Editing a minibinder against a bacterial VRR-NUC domain-containing protein

The target was a VRR-NUC domain-containing protein from bacteria.

Target sequence: MREENVTKNILKWLQNNKWEIVCFDFPQSGTGVLLHLNNTNRTEKNKGGIIPDIIAVRNGIAVFFENKDRFYQPDFDKLVEIKTKLNYSDSLELLLSDYNISSIFYGIGVSDIKKEVDKCKLEINEIDFLISTNKKKEVIIHYDSNTIFSNA

Starting binder sequence: QDRDWALRLLAALPRQLARQLVHEPVSDAEVRAMVRRTVERLVDDEGFSDEEVEELVDMASREALRLLREARRRQ

Predicted complex (target, then binder):
């Protein structure tokens, strides 16, 4: 399915599981939230910026999604950099300031295509969760290292 | 049931637009156009009538502009 539909299906699923959507982005929408690199001056603040596909919050936990229709290594590399260097931490703190967040987790949403999901699973140590979705709008949790999406 | 998720997302859109646009010289018409593009994608194939879509665009646009004006005053 198209990348936009991966995001739409996951948004529905998050909402149905009582997550509050902080921001979301569809490709070329112009409405996504730009996160800035830390210590960027005013004249260069858009350089190196990133736009998350979804940020949502529930029970003091925030989740950060990068979504694609297939396996896409650059998204994994981006999440690893964000997690290890904390290079967008000022923007994330500001964005999440009203939500009393104690933990942020980073993960991947993809189309539920076995070959593509299997490729994502090879990189599972780089992310906190892996979710797929299909044409029936079902969402499947393949990896959830911290029981992030548990309702119990 | 299916419509409740879309309505809750429309609460988020005004807030994210205000954050994105606080330092941008955008017109009210441009904000409305951005809202319309996103609302139409959200509700596509979800059973909303054209009238319902217009009502959602109106509500989300008014809230986005209200929040944007408030955010600009705080700058």
């Amino acid at each position: 399915m198209r990348e936009e539909n991966v995001t739409k299906n996951i948004l529905k699923w998050l909402q149905n599981n009582k997550w509050e959507i902080v921001c979301f982005d569809f490709p070329q929408s112009g409405t996504g939230v730009l996160l800035h690199l830390n210590n960027t001056n005013r004249t260069e603040k858009n350089k190196g910026g990133i736009i998350p596909d979804i940020i949502a919050v529930r029970n003091g936990i925030a989740v950060f999604f990068e979504n694609k229709d297939r396996f896409y290594q650059p998204d994994f590399d981006k999440l690893v950099e964000i997690k290890t260097k904390l290079n967008y931490s000022d923007s994330l703190e500001l964005l999440l300031s009203d939500y009393n967040i104690s933990s942020i987790f980073y993960g991947i949403g993809v189309s539920d295509i076995k070959k593509e999901v299997d490729k994502c699973k090879l990189e599972i140590n780089e992310i906190d969760f892996l979710i797929s979705t299909n044409k029936k709008k079902e969402v499947i949790i393949h990896y959830d290292s911290n029981t992030i999406f548990s309702n119990a | 049931q299916d419509r409740d998720w879309a309505l809750r997302l429309l609460a988020a859109l005004p807030r994210q637009l205000a954050r994105q646009l606080v330092h941008e010289p955008v017109s009210d018409a441009e904000v409305r156009a951005m809202v319309r593009r996103t609302v139409e994608r959200l509700v596509d194939d979800e059973g909303f009538s054209d009238e319902e879509v217009e009502e959602l665009v109106d509500m989300a646009s008014r809230e986005a502009l209200r929040l944007l004006r408030e955010a600009r005053r705080r700058q």

Every structure and outcome described here was computed, and none was measured.

Trial 1. Changing arginine 41 to glutamate, in the binder's second helix, gave a design that scored level with its parent, the starting binder. Arg41 had formed a salt bridge with target Glu4, and Glu41 paired with target Arg2 instead. Both lay against the target's Glu4 and Phe26, suggesting that this packing mattered more than the sign of the charge. The edit was dropped.

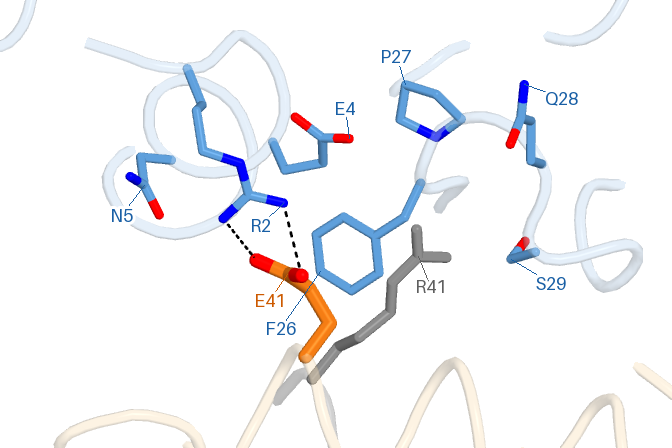
Arginine 41 to glutamate near target Arg2, Glu4 and Phe26, with the old side chain gray, the new one orange and target residues blue. In every panel, a dashed line is a polar contact in that particular model; a bond that most other predictions lack is treated as absent in the text.

Trial 2. Leucine 21 to phenylalanine, in the first helix, scored above the parent and was carried forward. Leu21 had made no lasting contact with the target, and the larger ring only grazed target Gly30. So slight a contact did not explain the gain.

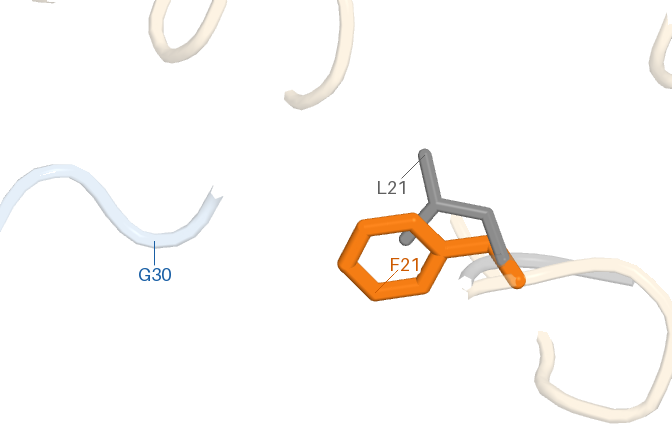
Leucine 21 to phenylalanine, with target Gly30.

Trial 3. With tryptophan 5 to glutamine and arginine 41 to isoleucine, the design scored above the parent and replaced it. In the first helix, Trp5 had rested on target Lys8 and Lys12, whereas Gln5 stayed against Lys12 and hydrogen-bonded to its backbone and to target Asn16. Ile41 gave up the salt bridge and a hydrogen bond to target Pro27, but still packed against the target's Glu4 and Phe26. Either the new polar contacts or the compact hydrophobic side chain could have helped.

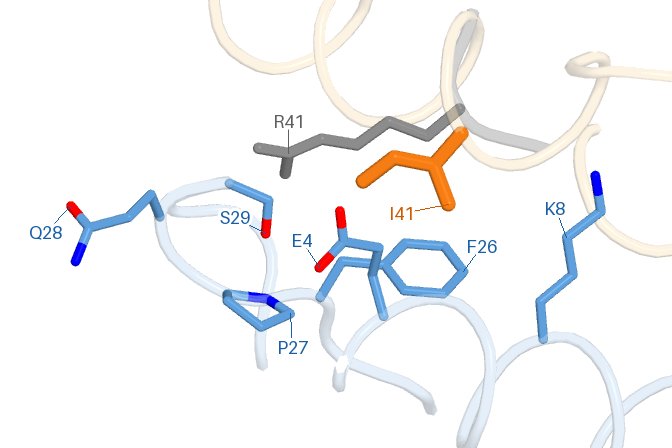
Arginine 41 to isoleucine, with target Glu4, Lys8, Phe26 and Pro27.

Trial 4. Aspartate 2 to glutamine, arginine 37 to tyrosine and glutamate 63 to leucine, one in each helix, together scored below the parent and were discarded. Position 2 still skimmed target Lys12, Tyr37 kept the arginine's contacts with target Pro27 and Ser29, and position 63 remained off the interface. Binder Gln20, however, lost its hydrogen bonds to the target backbone at Gly30 and Gly32, a possible cost that could not be traced to any one edit.

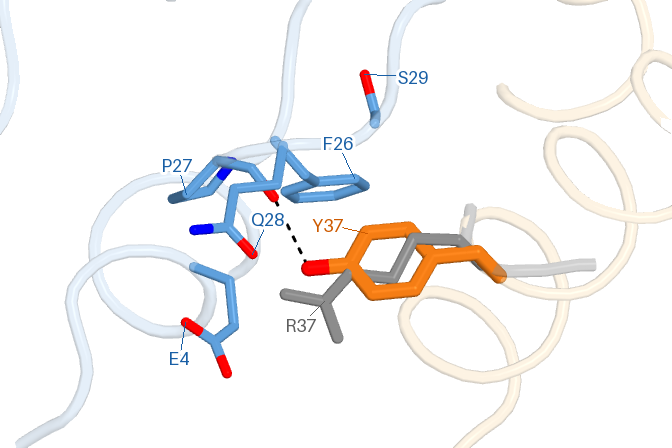
Arginine 37 to tyrosine, with target Pro27, Gln28 and Ser29.

Trial 5. The pairing of arginine 8 to methionine with glutamine 20 to methionine, both in the first helix, scored below the parent. Either residue at position 8 merely brushed target Gln15. Met20 lay along the target loop from Gly30 to Gly32 but could not reproduce the glutamine's hydrogen bonds, and that exposed backbone probably preferred a polar partner. Neither edit was kept.

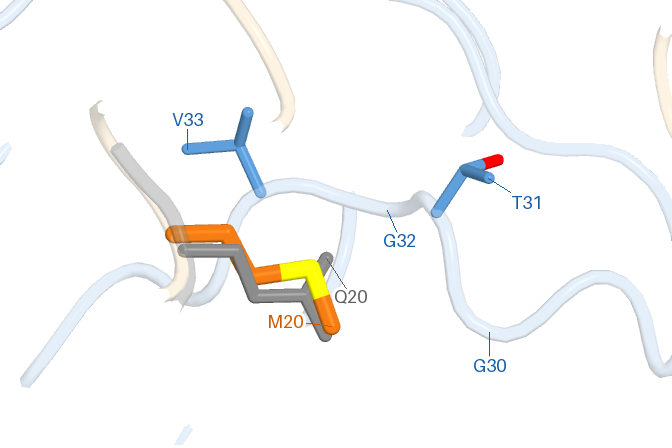
Glutamine 20 to methionine, beside target Gly30, Thr31 and Gly32.

Trial 6. Leucine 9 to phenylalanine and isoleucine 41 to tyrosine scored far below the parent, which stayed in place. From the first helix, Phe9 touched target Lys12 and Ile21 as well as the leucine's partners, Leu11 and Gln15. Tyr41 kept the isoleucine's contacts and added packing and a hydrogen bond at target Pro27. The added contacts did not account for the fall, although one or both rings may have fitted poorly.

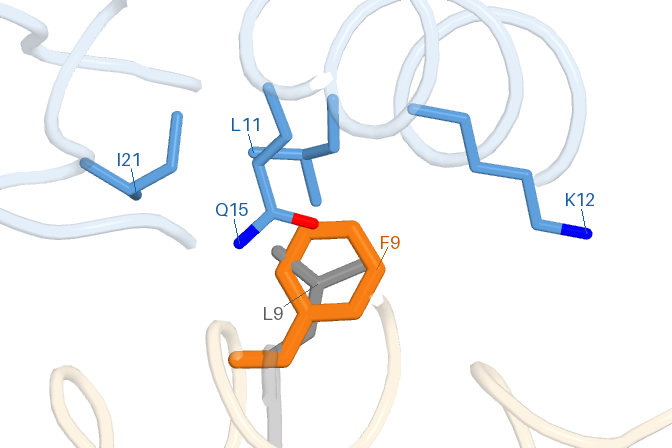
Leucine 9 to phenylalanine, among target Leu11, Lys12, Gln15 and Ile21.

Trial 7. A design with glutamine 20 to asparagine, methionine 34 to lysine and arginine 37 to histidine scored about even with the parent and was set aside. The shorter Asn20 still hydrogen-bonded to the target backbone, at Thr31 and Gly32 rather than Gly30 and Gly32. In the second helix, Lys34 loosened the methionine's contact with target Gly30, while His37 added packing against target Gln28. These small shifts may have offset one another.

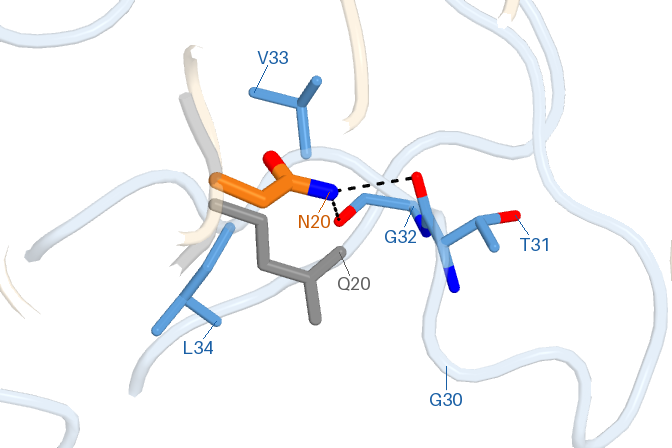
Glutamine 20 to asparagine, with target Gly30, Thr31 and Gly32.

Trial 8. Combining glutamine 20 to asparagine, aspartate 44 to glycine and glutamate 46 to aspartate left the design scoring about the same as the parent. Asn20 again bonded to target Thr31 and Gly32. In the binder loop after the second helix, position 44 held target Lys8 through its backbone, which glycine could also do. Asp46 stopped packing against that lysine but preserved the salt bridges to target Lys8, Lys12 and Lys137. The polar contacts thus largely survived, and the parent was retained.

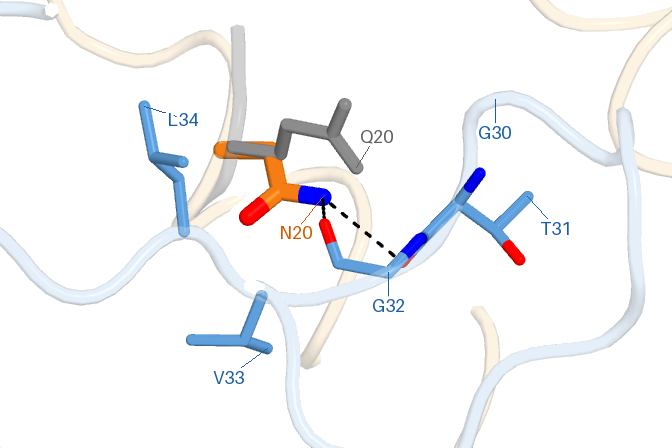
Glutamine 20 to asparagine, alongside the target loop from Gly30 to Leu34.

Trial 9. Glutamine 16 to methionine, in the first helix, and valine 43 to arginine, in the second, scored below the parent and were dropped. Gln16 had hydrogen-bonded to the target backbone at Phe24 and Thr31, and Met16 occupied the same area without those bonds. Arg43 lost the valine's faint contact with target Lys8, and binder Gln20 and Leu42 each lost a hydrogen bond. Removing the amide at position 16 was a plausible cause, though it was never tested alone.

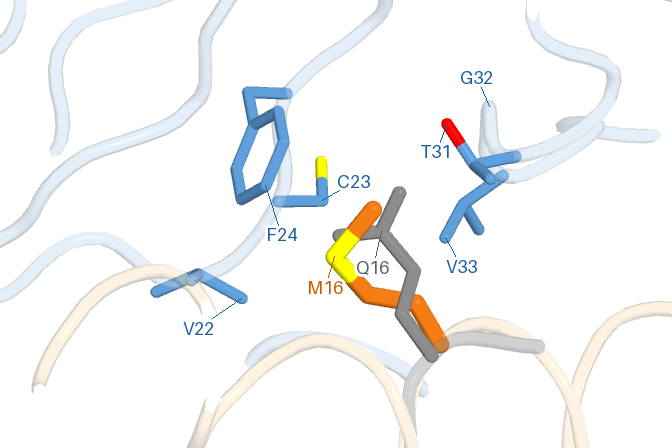
Glutamine 16 to methionine, with target Cys23, Phe24, Thr31 and Val33.

Trial 10. The single edit of isoleucine 41 to leucine scored far below the parent. Leu41 kept the backbone hydrogen bond to target Lys8 and the contact with target Phe26, but no longer packed against target Glu4, as arginine, glutamate and isoleucine all had. Because leucine and isoleucine differ only in branching, the result pointed to shape rather than hydrophobicity alone. Ile41 stayed.

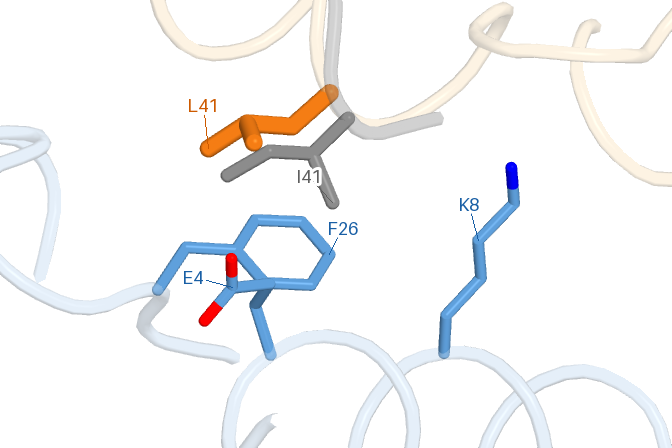
Isoleucine 41 to leucine, with target Glu4, Lys8 and Phe26.

Trial 11. After the edits of phenylalanine 21 to leucine and aspartate 45 to glycine, the design scored below the parent and was discarded. The first edit reversed the favorable change of trial 2, and the second removed a salt bridge from the binder's loop to target Lys137. Both may have contributed, so the value of Asp45 itself remained uncertain.

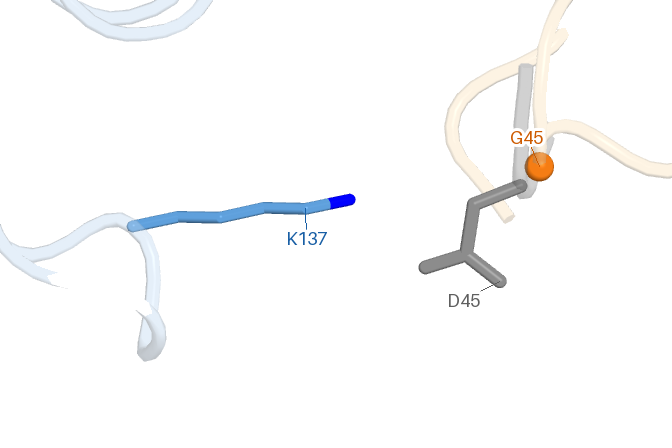
Aspartate 45 to glycine, with target Lys137.

Trial 12. Aspartate 45 to tyrosine with glutamate 46 to glutamine scored far below the parent and was not carried forward. Neutralizing these loop residues removed their salt bridges to the target's Lys8, Lys12 and Lys137. Tyr45 found no stable partner, Gln46 made only glancing contact, and binder Leu42 lost its backbone hydrogen bond to target Lys8. Since aspartate had been tolerated at position 46, the lysine cluster seemed to need negative charge more than a particular side-chain length.

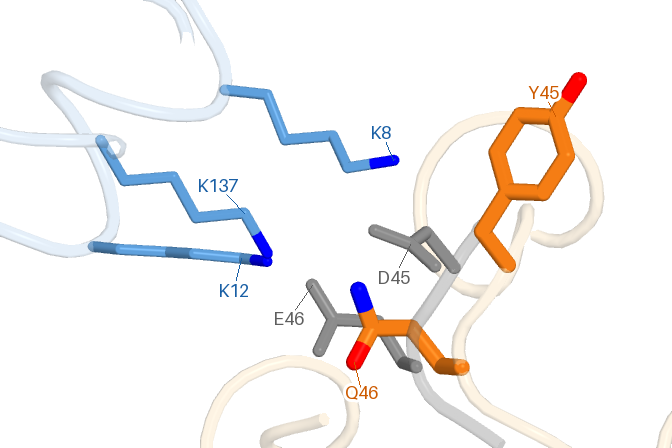
Aspartate 45 to tyrosine and glutamate 46 to glutamine, with target Lys8, Lys12 and Lys137.

Trial 13. Glutamate 51 to alanine, in the third helix, scored on a par with the parent. Neither side chain engaged the target, and binder Glu46 lost its packing against target Lys8 at no evident cost. The parent remained unchanged.

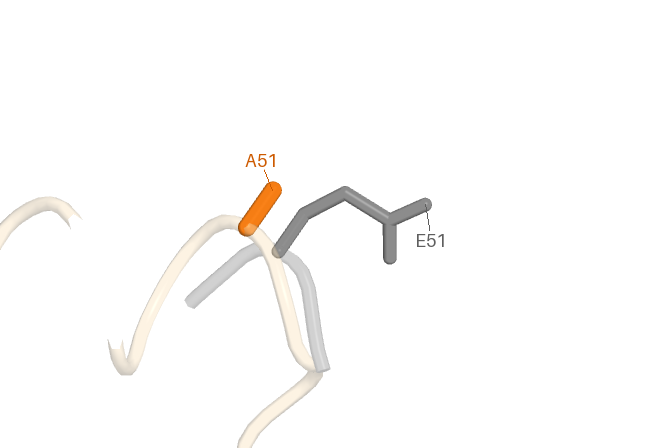
Glutamate 51 to alanine, with no target residue near enough to be drawn.

Trial 14. Alanine 12 to valine, glutamine 20 to asparagine and glutamate 46 to aspartate together scored above the parent, and all were kept. Where Ala12 in the first helix had scarcely reached target Phe24, Val12 packed against both that ring and target Ile21. Asn20 bonded to the target backbone at Thr31 and Gly32, Asp46 paired with target Lys8 and Lys12, and binder Asp2 gained salt bridges to target Lys12 and Lys137. The edits at 20 and 46 had brought no gain in trial 8, which hinted at a benefit from valine's hydrophobic contact, but that trial also carried Gly44, so the comparison was imperfect.

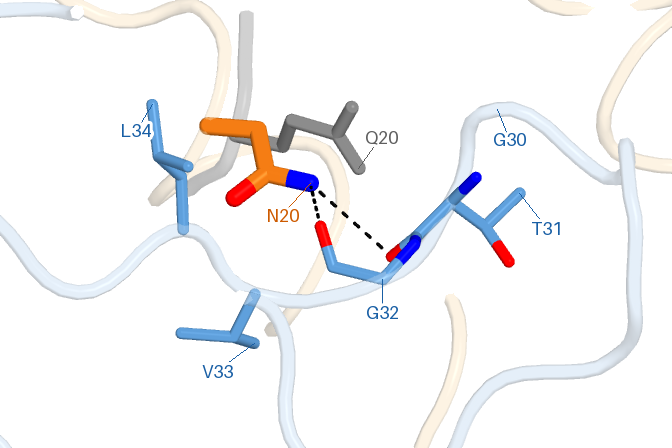
Glutamine 20 to asparagine, near target Thr31, Gly32 and Val33.

Trial 15. With leucine 9 to tyrosine and leucine 42 to alanine, the design scored above the parent and took its place. Tyr9 kept contact with target Leu11 and Gln15, left Ile21, and reached the target's Phe24 and Phe26. Leu42, in the second helix, had covered both of those rings, whereas Ala42 touched only Phe26 and lacked the backbone hydrogen bond to target Lys8. The small alanine may have made room for the tyrosine. That reading fitted trial 6, where Phe9 reached neither ring with Leu42 present, but neither edit was tested separately.

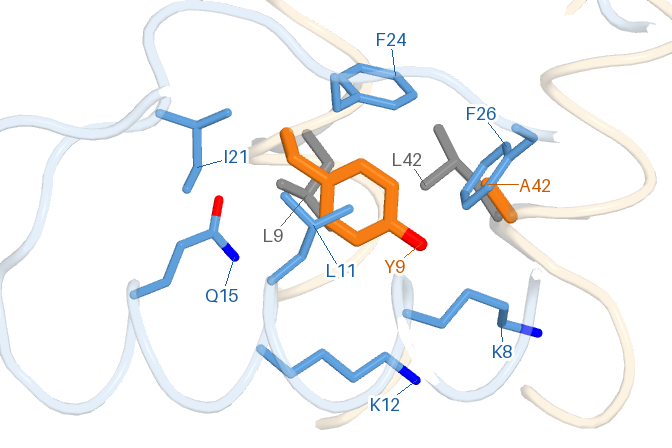
Leucine 9 to tyrosine and leucine 42 to alanine, with target Leu11, Gln15, Phe24 and Phe26.

Trial 16. On its own, arginine 37 to tyrosine scored level with the parent and was not adopted. Arg37 had hydrogen-bonded to the target backbone at Gln28 and Ser29, while Tyr37 lay against those residues and bonded to target Pro27. Binder Glu24 lost its salt bridge to target Lys45, and binder Thr38 its hydrogen bond to target Thr31, without a net penalty.

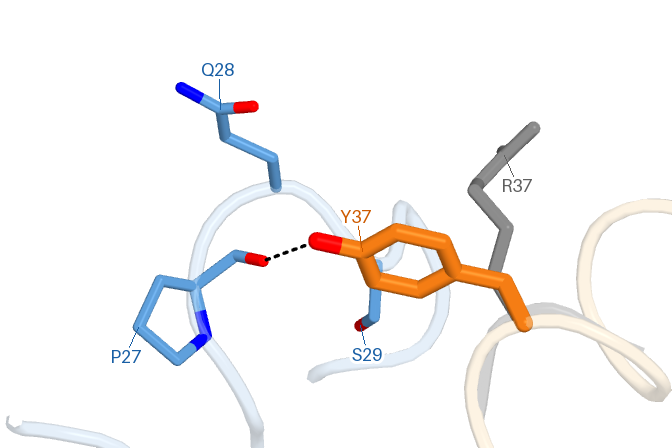
Arginine 37 to tyrosine, beside target Pro27, Gln28 and Ser29.

The best design came from trial 15 and scored far above the start, with a confidently predicted interface. It carried Gln5, Tyr9, Val12, Asn20, Phe21, Ile41, Ala42 and Asp46 in place of the original residues.

Final binder sequence: QDRDQALRYLAVLPRQLARNFVHEPVSDAEVRAMVRRTVEIAVDDDGFSDEEVEELVDMASREALRLLREARRRQ

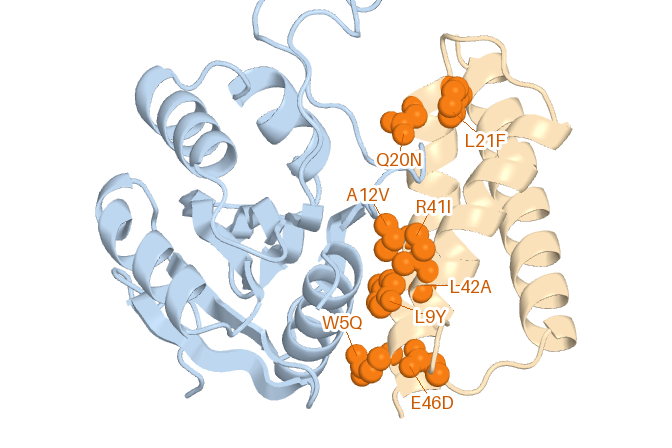
The whole final complex, with the target pale blue, the binder pale orange and side chains that differ from the start as orange spheres.

The predictions favored a binder that covered the target's hydrophobic Leu11, Ile21, Phe24 and Phe26 with side chains of complementary size. That meant tyrosine at binder position 9 paired with alanine at 42, valine at 12 and isoleucine at 41, alongside the unchanged Thr38. They also favored amides at 16 and 20 to hydrogen-bond with the target backbone, and acidic loop residues at 45 and 46 near the target's lysines. Binder Gln5 belonged to a favorable pair of edits, Phe21 helped for reasons the contacts left unclear, and positions 37 and 51 tolerated change.

For predicted binding, the edits to avoid were leucine at 41, neutralizing both 45 and 46, and placing rings at both 9 and 41 while Leu42 remained. Methionine at 16 or 20 also looked unfavorable, although each was tried only alongside another edit.